Engineer: The target is a DUF2283 domain-containing protein from the TACK group: MRVEYDRESDILYIKFRDSKIVDTRMLGEDVYVDVGEGGNFVGIEIWRASQNAILPISKDLAEELKATLERSA

The starting antibody Fv, numbered sequentially along each chain, is: VH: QVQLKESGPGLVAPSQSLSITCTVSGFSLTSYFGNWVRQPPEKGLEWLGMIRSDGVTEYNSALKSRLSITKDNSKSQVFLKMNSLQTDDTARYYCAMSKPHGGFEYWGQGTLVTVSA VL: NIMMTQSPSSLAVSAGEKVTMSCKSSQSVLYSPYNKNYLAWYQQKPGQSPKLLIYWASDRASGVPDRFTGSGSGTDFTLTINSVQTEDLAVYYCHQYKLPSTFGGGTKLEIK

Modelled complex:
């Protein structure tokens, strides 16, 4: 499993296989699935990823780190 | 067989609004992105905006305040609305369809819109 | 917005000759997860709608003859027609489709 973020398109890509992608299909708003030959699952695309994933995850991580540091003090 | 057809008003007075309908057959609007492109007479192509298969829109930043793109998946129609037309908005207006990450694979024949007093 | 610059603005050649036209983007059009460039080429014959020739900078669209070749990377891209036919009379547009998408100004190809 590999995670890539294309900053300029704001797409977070989660790749599960190194297969050739033959189609990209809508799963829901801002969520697309990449499929290979025979319909095999290859990866997931999260569009507008800064608002949908990156900022929420970064905020939660920062809050966890802050809480951890305060306990050790 | 894939077919795209634009239907628009032809002649529009300045300051009025433009509404164009793109009717699609041969594939689903849940599988393709709908794009709008215009071409002034004897000039190049200008992308106006698009509506994704999931319904999210993107617009040319210079025109965004005047544009609205919507669709009806069940009727296989994509709609362009453009407000406050001026004479330099005279152009042939095309709808074009793309897959996610794809070039504009299918084009309609375009509809001419003339803005004249 | 990414600005697309095409050159030359026009050229004239004889049938059978090789032609090359240039397209330059003001910044990268790379989609890094696929390691491919969001770059397309279109042919527009007189009185017709644009027709997709090339996408991903170098992949031919279905039904496009082998004489059409796209190449380039980074910000510099090229369309080559190896043996120009009389029916290739058209304006050729490059297009970056990393949102918001933009077109180049076009290169007009004439046959002598």
């Amino acid at each position: 499993m590999r995670v890539e973020y294309d900053r300029e398109s704001d797409i977070l890509y989660i790749k599960f296989r190194d297969s050739k992608i033959v189609d990209t299909r809508m799963l829901g708003e801002d969520v697309y699935v990449d499929v290979g030959e025979g319909g095999n699952f290859v990866g997931i695309e999260i569009w507008r990823a800064s608002q949908n994933a990156i900022l929420p995850i970064s905020k939660d991580l920062a809050e966890e780190l802050k809480a951890t540091l305060e306990r050790s003090a | 067989q894939v077919q795209l057809k634009e239907s628009g008003p032809g002649l529009v007075a300045p300051s009025q609004s433009l509404s164009i309908t793109c009717t699609v057959s041969g594939f689903s609007l849940t599988s393709y992105f709908g794009n709008w492109v215009r071409q002034p007479p004897e000039k190049g192509l200008e992308w106006l905006g698009m509506i994704r298969s999931d319904g999210v829109t993107e617009y040319n930043s210079a025109l965004k305040s005047r544009l609205s793109i919507t669709k009806d998946n069940s009727k296989s129609q994509v709609f362009l609305k453009m407000n406050s037309l001026q004479t330099d908005d005279t152009a042939r207006y095309y709808c074009a369809m793309s897959k996610p990450h794809g070039g504009f694979e299918y084009w309609g024949q375009g509809t001419l819109v003339t803005v004249s007093a | 917005n990414i600005m697309m610059t095409q050159s030359p603005s026009s050229l004239a050649v004889s049938a059978g000759e090789k032609v090359t036209m240039s397209c330059k983007s003001s910044q990268s059009v790379l989609y890094s997860p696929y390691n491919k460039n969001y770059l397309a080429w279109y042919q527009q014959k007189p009185g017709q709608s644009p027709k997709l020739l090339i996408y991903w900078a170098s992949d031919r669209a279905s039904g496009v003859p082998d004489r059409f070749t796209g190449s380039g990377s980074g910000t510099d891209f090229t369309l080559t027609i190896n043996s120009v036919q009389t029916e290739d009379l058209a304006v050729y547009y490059c297009h970056q489709y990393k949102l918001p998408s933009t077109f180049g100004g076009g290169t007009k190809l004439e046959i002598k």

Analyst: All structures and effects here are computed, not measured in experiments.

Engineer: What does the first round give, with heavy-chain p.Phe33Gly + p.Val56Ser and light-chain p.Ser32Thr?

Analyst: A large predicted loss. In the starting design, heavy-chain Phe33 rests against target Tyr32 and Trp47, heavy-chain Val56 meets target Glu29 and Arg48, and light-chain Ser32 hydrogen-bonds to target Asp6. Glycine removes an aromatic surface, but the variant has no reliable pose to show which mutation matters.

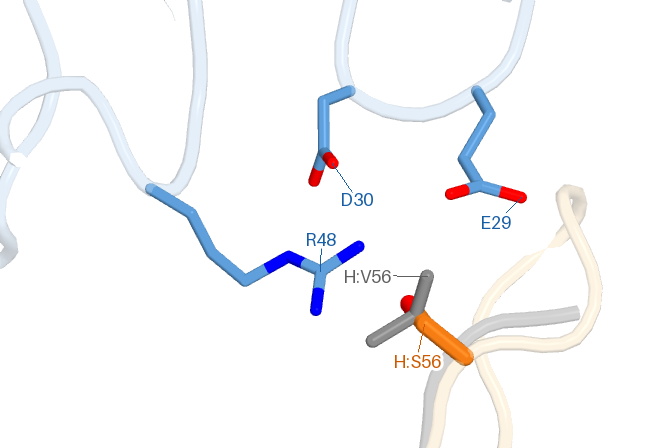
Heavy-chain p.Val56Ser is overlaid on the earlier pose near target Glu29, Asp30 and Arg48, with the old side chain gray, the new one orange and target residues blue. These views use one predicted model apiece and draw its polar contacts as dashes; a bond that most other predictions lack is treated as absent in the text.

Engineer: And heavy-chain p.Ser53Thr + p.Val56Asp with light-chain p.Tyr31Lys?

Analyst: This is expected to be a much weaker binder. Heavy-chain Ser53 normally hydrogen-bonds to target Tyr32, and light-chain Tyr31 covers target Asp6 and Ile11. Losing that ring or putting an acid near target Glu29 could hurt, though the new contacts are uncertain.

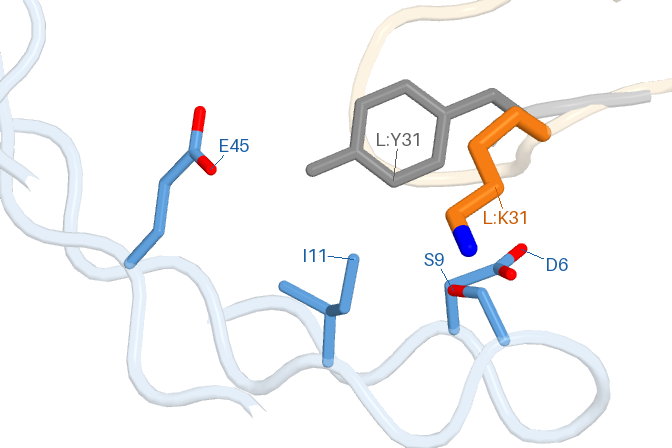
Light-chain p.Tyr31Lys is overlaid on the earlier pose beside target Asp6, Ser9, Ile11 and Glu45.

Engineer: What about heavy-chain p.Val56Leu with light-chain p.Tyr31His + p.Ser32Thr?

Analyst: The set is predicted to destabilize the complex greatly. Heavy-chain Leu56 keeps target Arg48 but loses Glu29, and nearby heavy-chain Asp54 lets go of target Met26 and Tyr32. Light-chain His31 trades target Asp6 and Ile11 for a hydrogen bond to Tyr13, while light-chain Thr32 loses the bonds to Asp6. Both chains are disturbed, so no single mutation can be blamed.

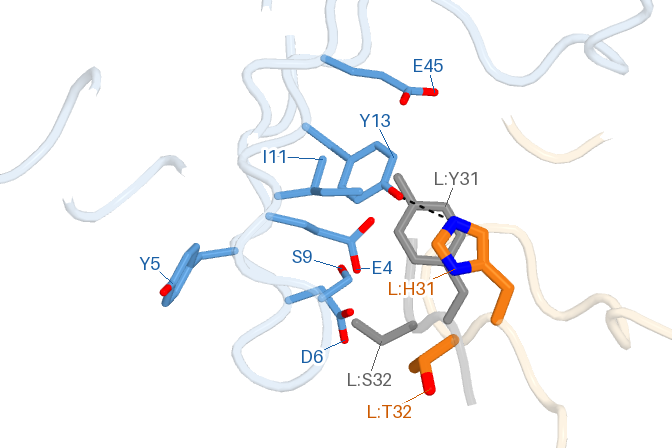
Light-chain p.Tyr31His + p.Ser32Thr is shown with target Asp6, Ile11, Tyr13 and their neighbors.

Engineer: Next is light-chain p.Ser28Glu + p.Leu30His + p.Tyr31Phe, all in CDR-L1.

Analyst: That brings a predicted gain and becomes the current lead. Light-chain Phe31 covers target Asp6 and Ile11 as tyrosine does, so the hydroxyl appears dispensable. Light-chain positions 28 and 30 only graze target Glu8 and Asp6, respectively, before and after. These contacts don't explain the gain or single out its source.

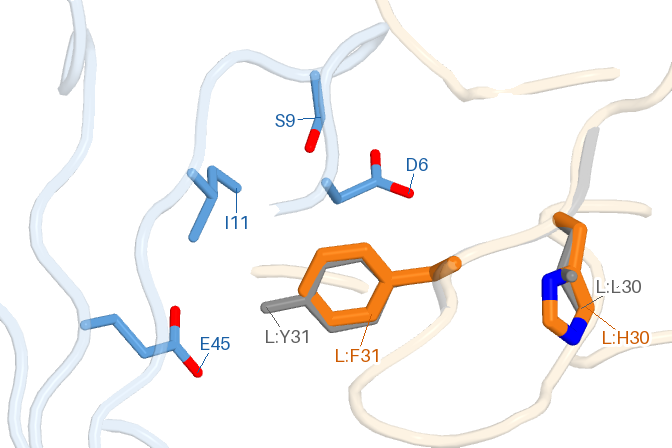
Light-chain p.Leu30His + p.Tyr31Phe is shown with target Asp6, Ser9, Ile11 and Glu45.

Engineer: On that lead, what does heavy-chain p.Asp54Trp do?

Analyst: It is predicted to be strongly deleterious. This CDR-H2 aspartate sits against target Met26, Glu29 and Tyr32, hydrogen-bonding to Tyr32 and the backbone of Asp30. Tryptophan lies along target Met26 to Glu29, and the loop makes new backbone bonds to Glu29, but the aspartate's bonds vanish. They seem worth more than the added surface, even with the like charge of target Asp30 nearby.

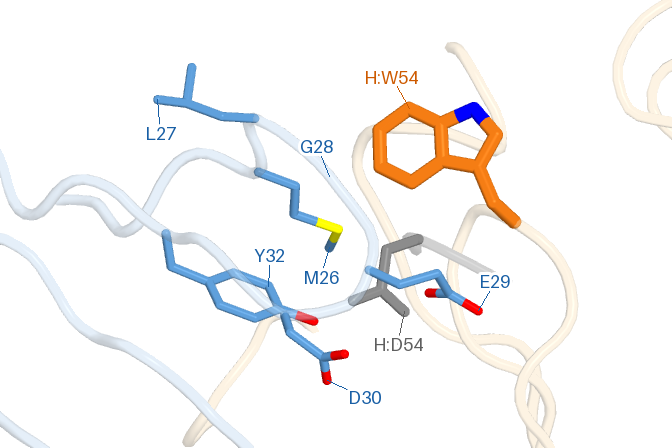
Heavy-chain p.Asp54Trp is shown with target Met26 through Asp30 and Tyr32.

Engineer: How does heavy-chain p.Asp54Ser fare with light-chain p.Phe31Leu + p.Ser32Trp?

Analyst: The predicted loss is large, and the placement is unresolved. Serine may be too short for the heavy-chain aspartate's bonds. The light chain also loses its ring over target Ile11 and gains bulk where its backbone bonds to target Asp6. Any of these could contribute.

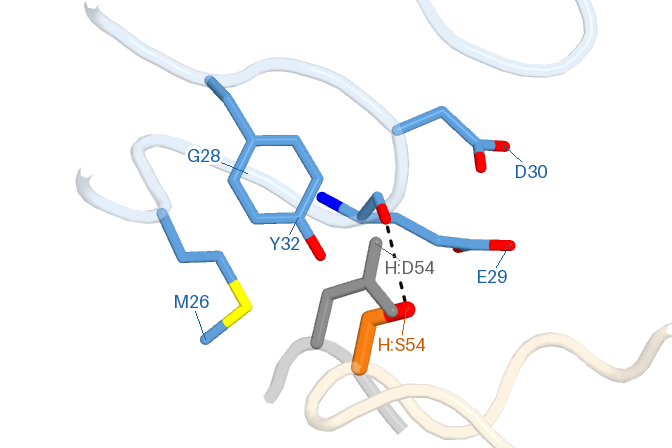
Heavy-chain p.Asp54Ser is shown with target Met26, Glu29, Asp30 and Tyr32.

Engineer: And heavy-chain p.Thr30Phe with light-chain p.His30Arg + p.Tyr34Lys?

Analyst: A far weaker binder is expected. Light-chain Tyr34 contacts target Ile21 and hydrogen-bonds to Thr24, Asp34 and Glu45. Lysine forms salt bridges with those acids and meets target Tyr13, but abandons Ile21 and Thr24. Light-chain Arg30 finds no lasting partner, heavy-chain Phe30 only brushes the target Met26 that threonine rests on, and heavy-chain Asp54 loses its bond to target Asp30. New salt bridges don't rescue this combination.

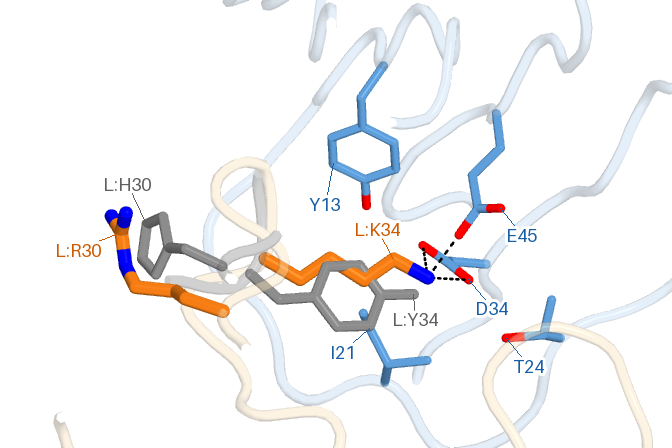
Light-chain p.His30Arg + p.Tyr34Lys is shown with target Tyr13, Ile21, Thr24, Asp34 and Glu45.

Engineer: What happens with heavy-chain p.Arg52His + p.Asp54Arg and light-chain p.Tyr34Lys?

Analyst: They are predicted to destabilize the complex severely, leaving no trustworthy pose. In the current lead, heavy-chain Arg52 forms a salt bridge with target Asp30 and leans on Trp47. Histidine is shorter and mostly uncharged, so it probably cannot keep that bridge, and the other mutations replace hydrogen-bonding residues too.

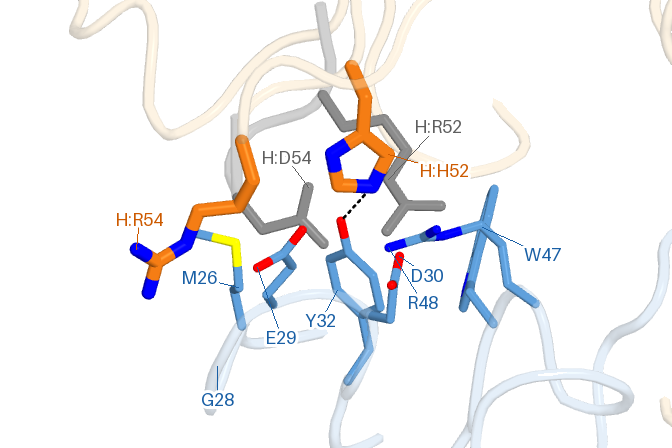
Heavy-chain p.Arg52His + p.Asp54Arg is shown with target Glu29, Asp30, Tyr32, Trp47 and Arg48.

Engineer: Then heavy-chain p.Asp54Lys + p.Val56Asn with light-chain p.Pro33Val?

Analyst: A large predicted loss follows. Lysine might seem suited to target Glu29 and Asp30, but it cannot accept hydrogen bonds as aspartate does. Light-chain Pro33 fits against target Asp6 and Tyr13 and may also stiffen its loop. With the pose in doubt, these are only possible causes.

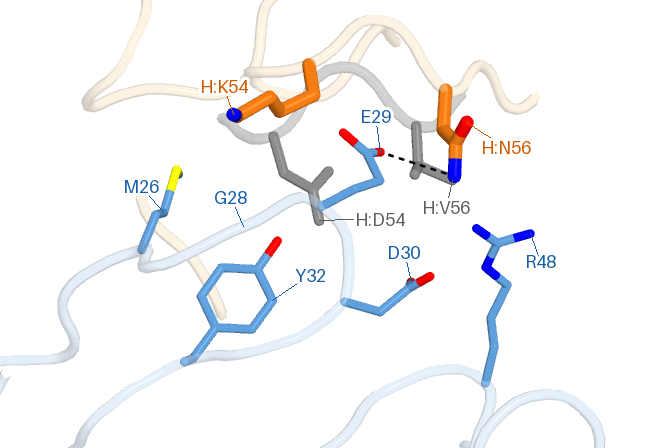
Heavy-chain p.Asp54Lys + p.Val56Asn is shown with target Met26, Glu29, Asp30, Tyr32 and Arg48.

Engineer: How about heavy-chain p.Arg52Asn + p.Ser53Gly with light-chain p.Pro33Arg?

Analyst: The combination is predicted to be highly deleterious. It removes the heavy-chain charge that pairs with target Asp30, the hydroxyl facing target Tyr32, and the compact light-chain proline beside target Tyr13. No dependable arrangement emerges to separate their effects.

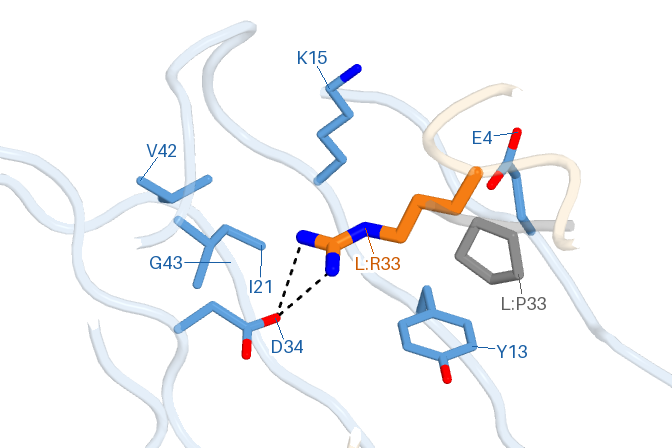
Light-chain p.Pro33Arg is shown with target Glu4, Tyr13, Lys15, Ile21 and Asp34.

Engineer: And heavy-chain p.Thr30Leu + p.Val56Gln with light-chain p.Glu28Lys?

Analyst: This is predicted to be neutral, so the current lead stays. Heavy-chain Leu30 keeps target Met26, and heavy-chain Gln56 keeps target Glu29 and Arg48 while adding hydrogen bonds to them. Heavy-chain Asp54 loses some contact with target Tyr32, perhaps offsetting that. Light-chain position 28 only skims target Glu8 with either charge.

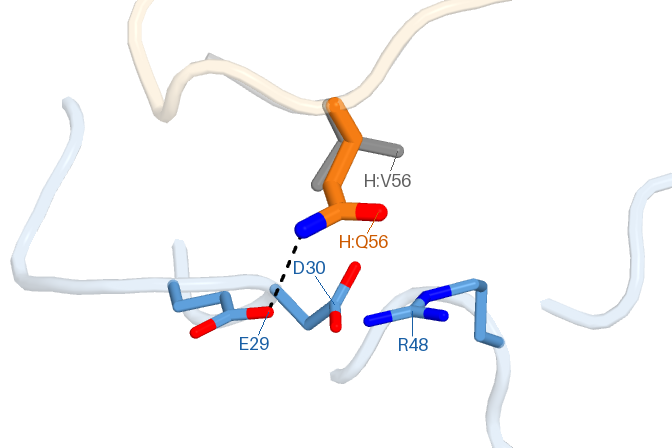
Heavy-chain p.Val56Gln is shown with target Glu29, Asp30 and Arg48.

Engineer: What comes of heavy-chain p.Asp54Arg + p.Pro100Ile with light-chain p.Ser32Asn?

Analyst: It is expected to be a much weaker binder, and its orientation is uncertain. Heavy-chain Pro100, in CDR-H3, normally nestles against target Thr24 and Tyr32, and isoleucine could reshape that loop. The bonds from heavy-chain Asp54 and light-chain Ser32 are also at risk, so proline's own importance stays unclear.

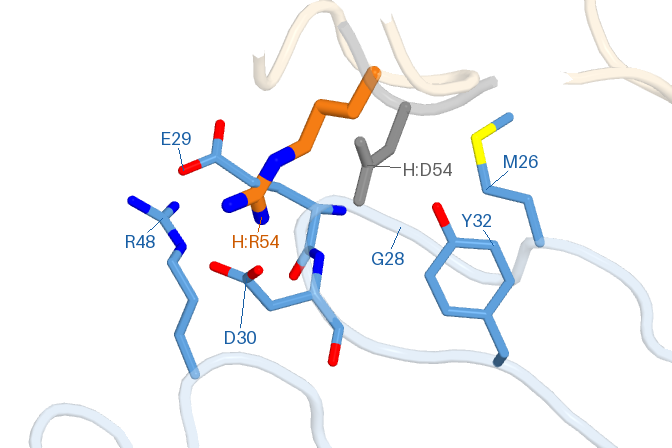
Heavy-chain p.Asp54Arg is overlaid on the earlier pose near target Met26, Glu29, Asp30, Tyr32 and Arg48.

Engineer: What does heavy-chain p.Val56Ser do alone?

Analyst: It gives a large predicted loss by itself, so it may account for much of the first round. Serine loses target Glu29 and hardly reaches Arg48. Heavy-chain Asp54 gains a salt bridge to target Arg48 but approaches the like charge of Glu29, and heavy-chain Arg52 loses its bridge to target Asp30. A side chain spanning target Glu29 and Arg48, as valine and glutamine do, may keep this loop in register.

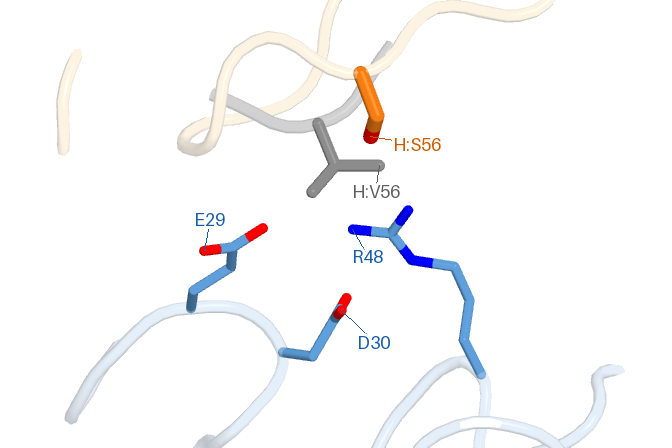
Heavy-chain p.Val56Ser is shown with target Glu29, Asp30 and Arg48.

Engineer: And light-chain p.Gln27Leu?

Analyst: The predictions show essentially no change, and it is not carried forward. Glutamine makes only glancing contact with target Glu8, and leucine has no consistent partner. This edge position appears to contribute little.

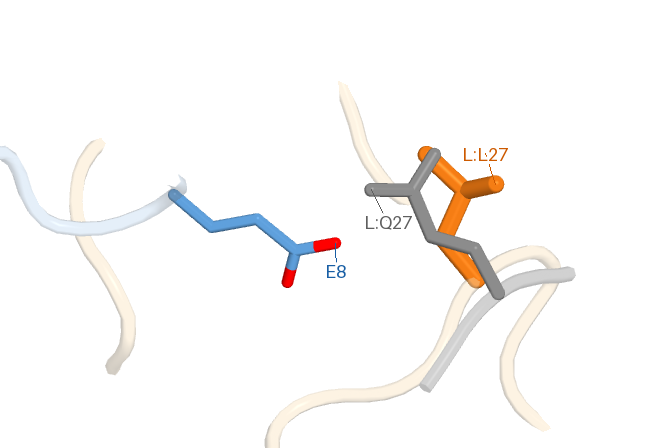
Light-chain p.Gln27Leu is shown with target Glu8.

Engineer: What about heavy-chain p.Asp54Met?

Analyst: It is predicted to destabilize the complex sharply. Methionine lies against target Glu29 and bonds to it through the backbone, but gives up target Met26, Asp30 and Tyr32. Heavy-chain Thr30 also loses target Met26, and heavy-chain Pro100 loses target Thr24. As with tryptophan, a larger hydrophobic residue seems unable to replace the aspartate's hydrogen bonds.

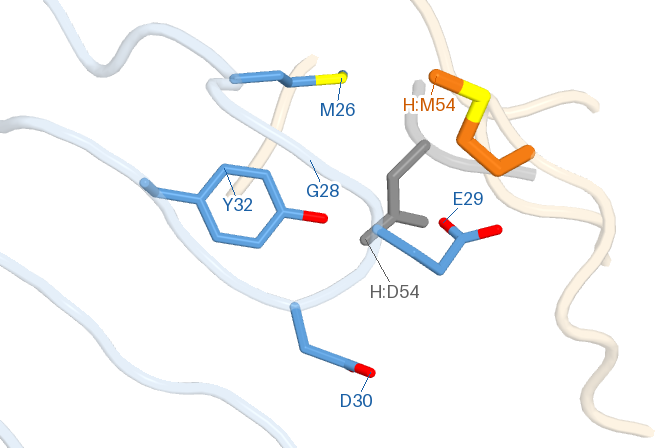
Heavy-chain p.Asp54Met is shown with target Met26, Glu29, Asp30 and Tyr32.

Engineer: How does light-chain p.Lys98Arg fare?

Analyst: It is predicted to be beneficial and becomes the current lead. This CDR-L3 lysine forms salt bridges with target Asp6 and Glu8 and contacts Glu8 and Ser9. Arginine stays against Glu8 and Ser9 without those bridges, while light-chain Phe31 gains contact with target Ser9. The broad, flat guanidinium may fit this loop better, though the contacts explain the gain only partly.

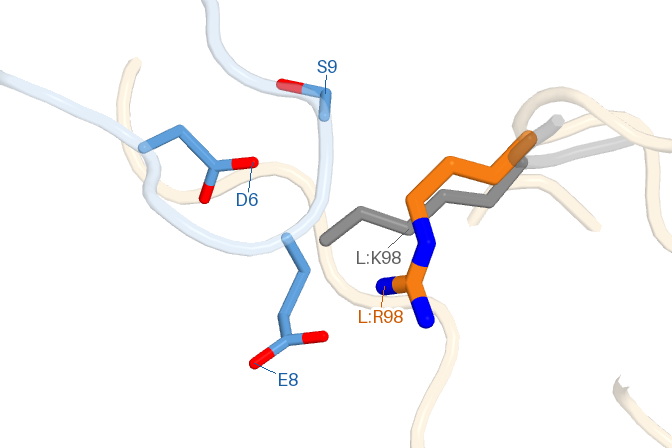
Light-chain p.Lys98Arg is shown with target Asp6, Glu8 and Ser9.

Engineer: And heavy-chain p.Arg52Met on that lead?

Analyst: That is a predicted loss, though not a drastic one. Methionine keeps target Trp47 and avoids the like charge of Arg48, but forfeits the salt bridge to Asp30. Heavy-chain Ser53 and Asp54 also lose their hydrogen bonds to target Tyr32, suggesting that the arginine helps position its neighbors.

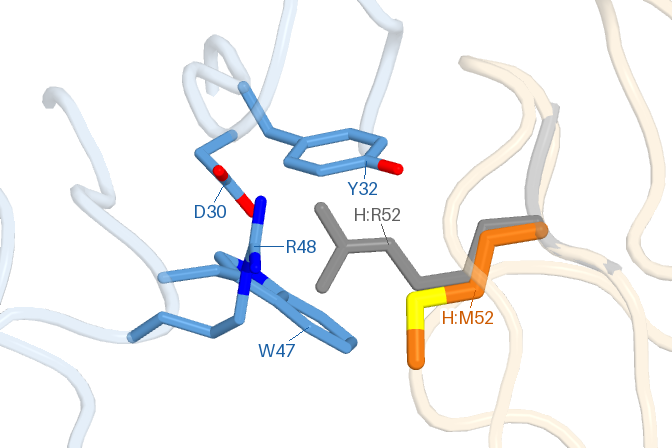
Heavy-chain p.Arg52Met is shown with target Asp30, Tyr32, Trp47 and Arg48.

Engineer: Which design comes out best overall?

Analyst: The one carrying light-chain p.Ser28Glu + p.Leu30His + p.Tyr31Phe + p.Lys98Arg, with the heavy chain unchanged. It has a confidently modelled interface and is expected to be a much stronger binder than the start.

Its sequence is: VH: QVQLKESGPGLVAPSQSLSITCTVSGFSLTSYFGNWVRQPPEKGLEWLGMIRSDGVTEYNSALKSRLSITKDNSKSQVFLKMNSLQTDDTARYYCAMSKPHGGFEYWGQGTLVTVSA VL: NIMMTQSPSSLAVSAGEKVTMSCKSSQEVHFSPYNKNYLAWYQQKPGQSPKLLIYWASDRASGVPDRFTGSGSGTDFTLTINSVQTEDLAVYYCHQYRLPSTFGGGTKLEIK

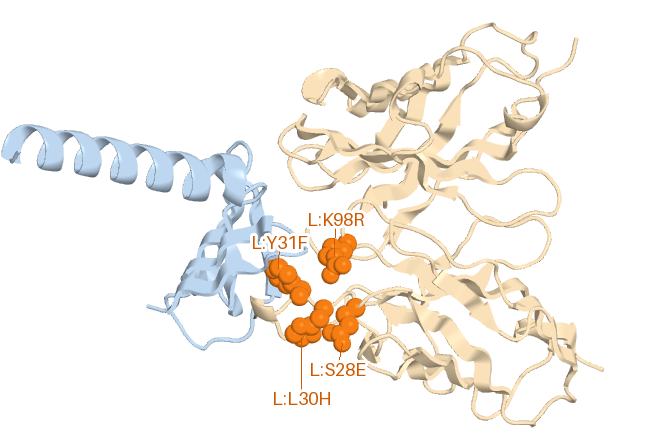
The final complex is shown with the target pale blue, the binder pale orange and the side chains that differ from the start as orange spheres.

Engineer: So what does this target want from a binder?

Analyst: The predictions favor preserving CDR-H2: heavy-chain Arg52 to pair with target Asp30, Asp54 to hydrogen-bond to target Tyr32 and the Asp30 backbone, and valine, or possibly glutamine, at 56 to span target Glu29 and Arg48. Around these, heavy-chain Phe33, Ser53 and Pro100 meet target Tyr32, while heavy-chain Lys99 pairs with target Asp23 and heavy-chain His101 bonds to target Glu45. None of those supporting positions is mutated alone.

On the light chain, they favor arginine at 98 against target Glu8 and Ser9. The best design also has a phenyl ring at 31 over target Asp6 and Ile11, compact Ser32 and Pro33 beside target Asp6, and Tyr34 bonding to target Thr24, Asp34 and Glu45, though the evidence for these comes from combined mutations. Light-chain 27, and probably 28, look tolerant.

The predictions argue against large hydrophobic residues at heavy-chain 54, serine at heavy-chain 56 and removing the charge at heavy-chain 52. Nor do they support adding positive charge simply because the target surface is acidic, when doing so sacrifices established hydrogen bonds and fit.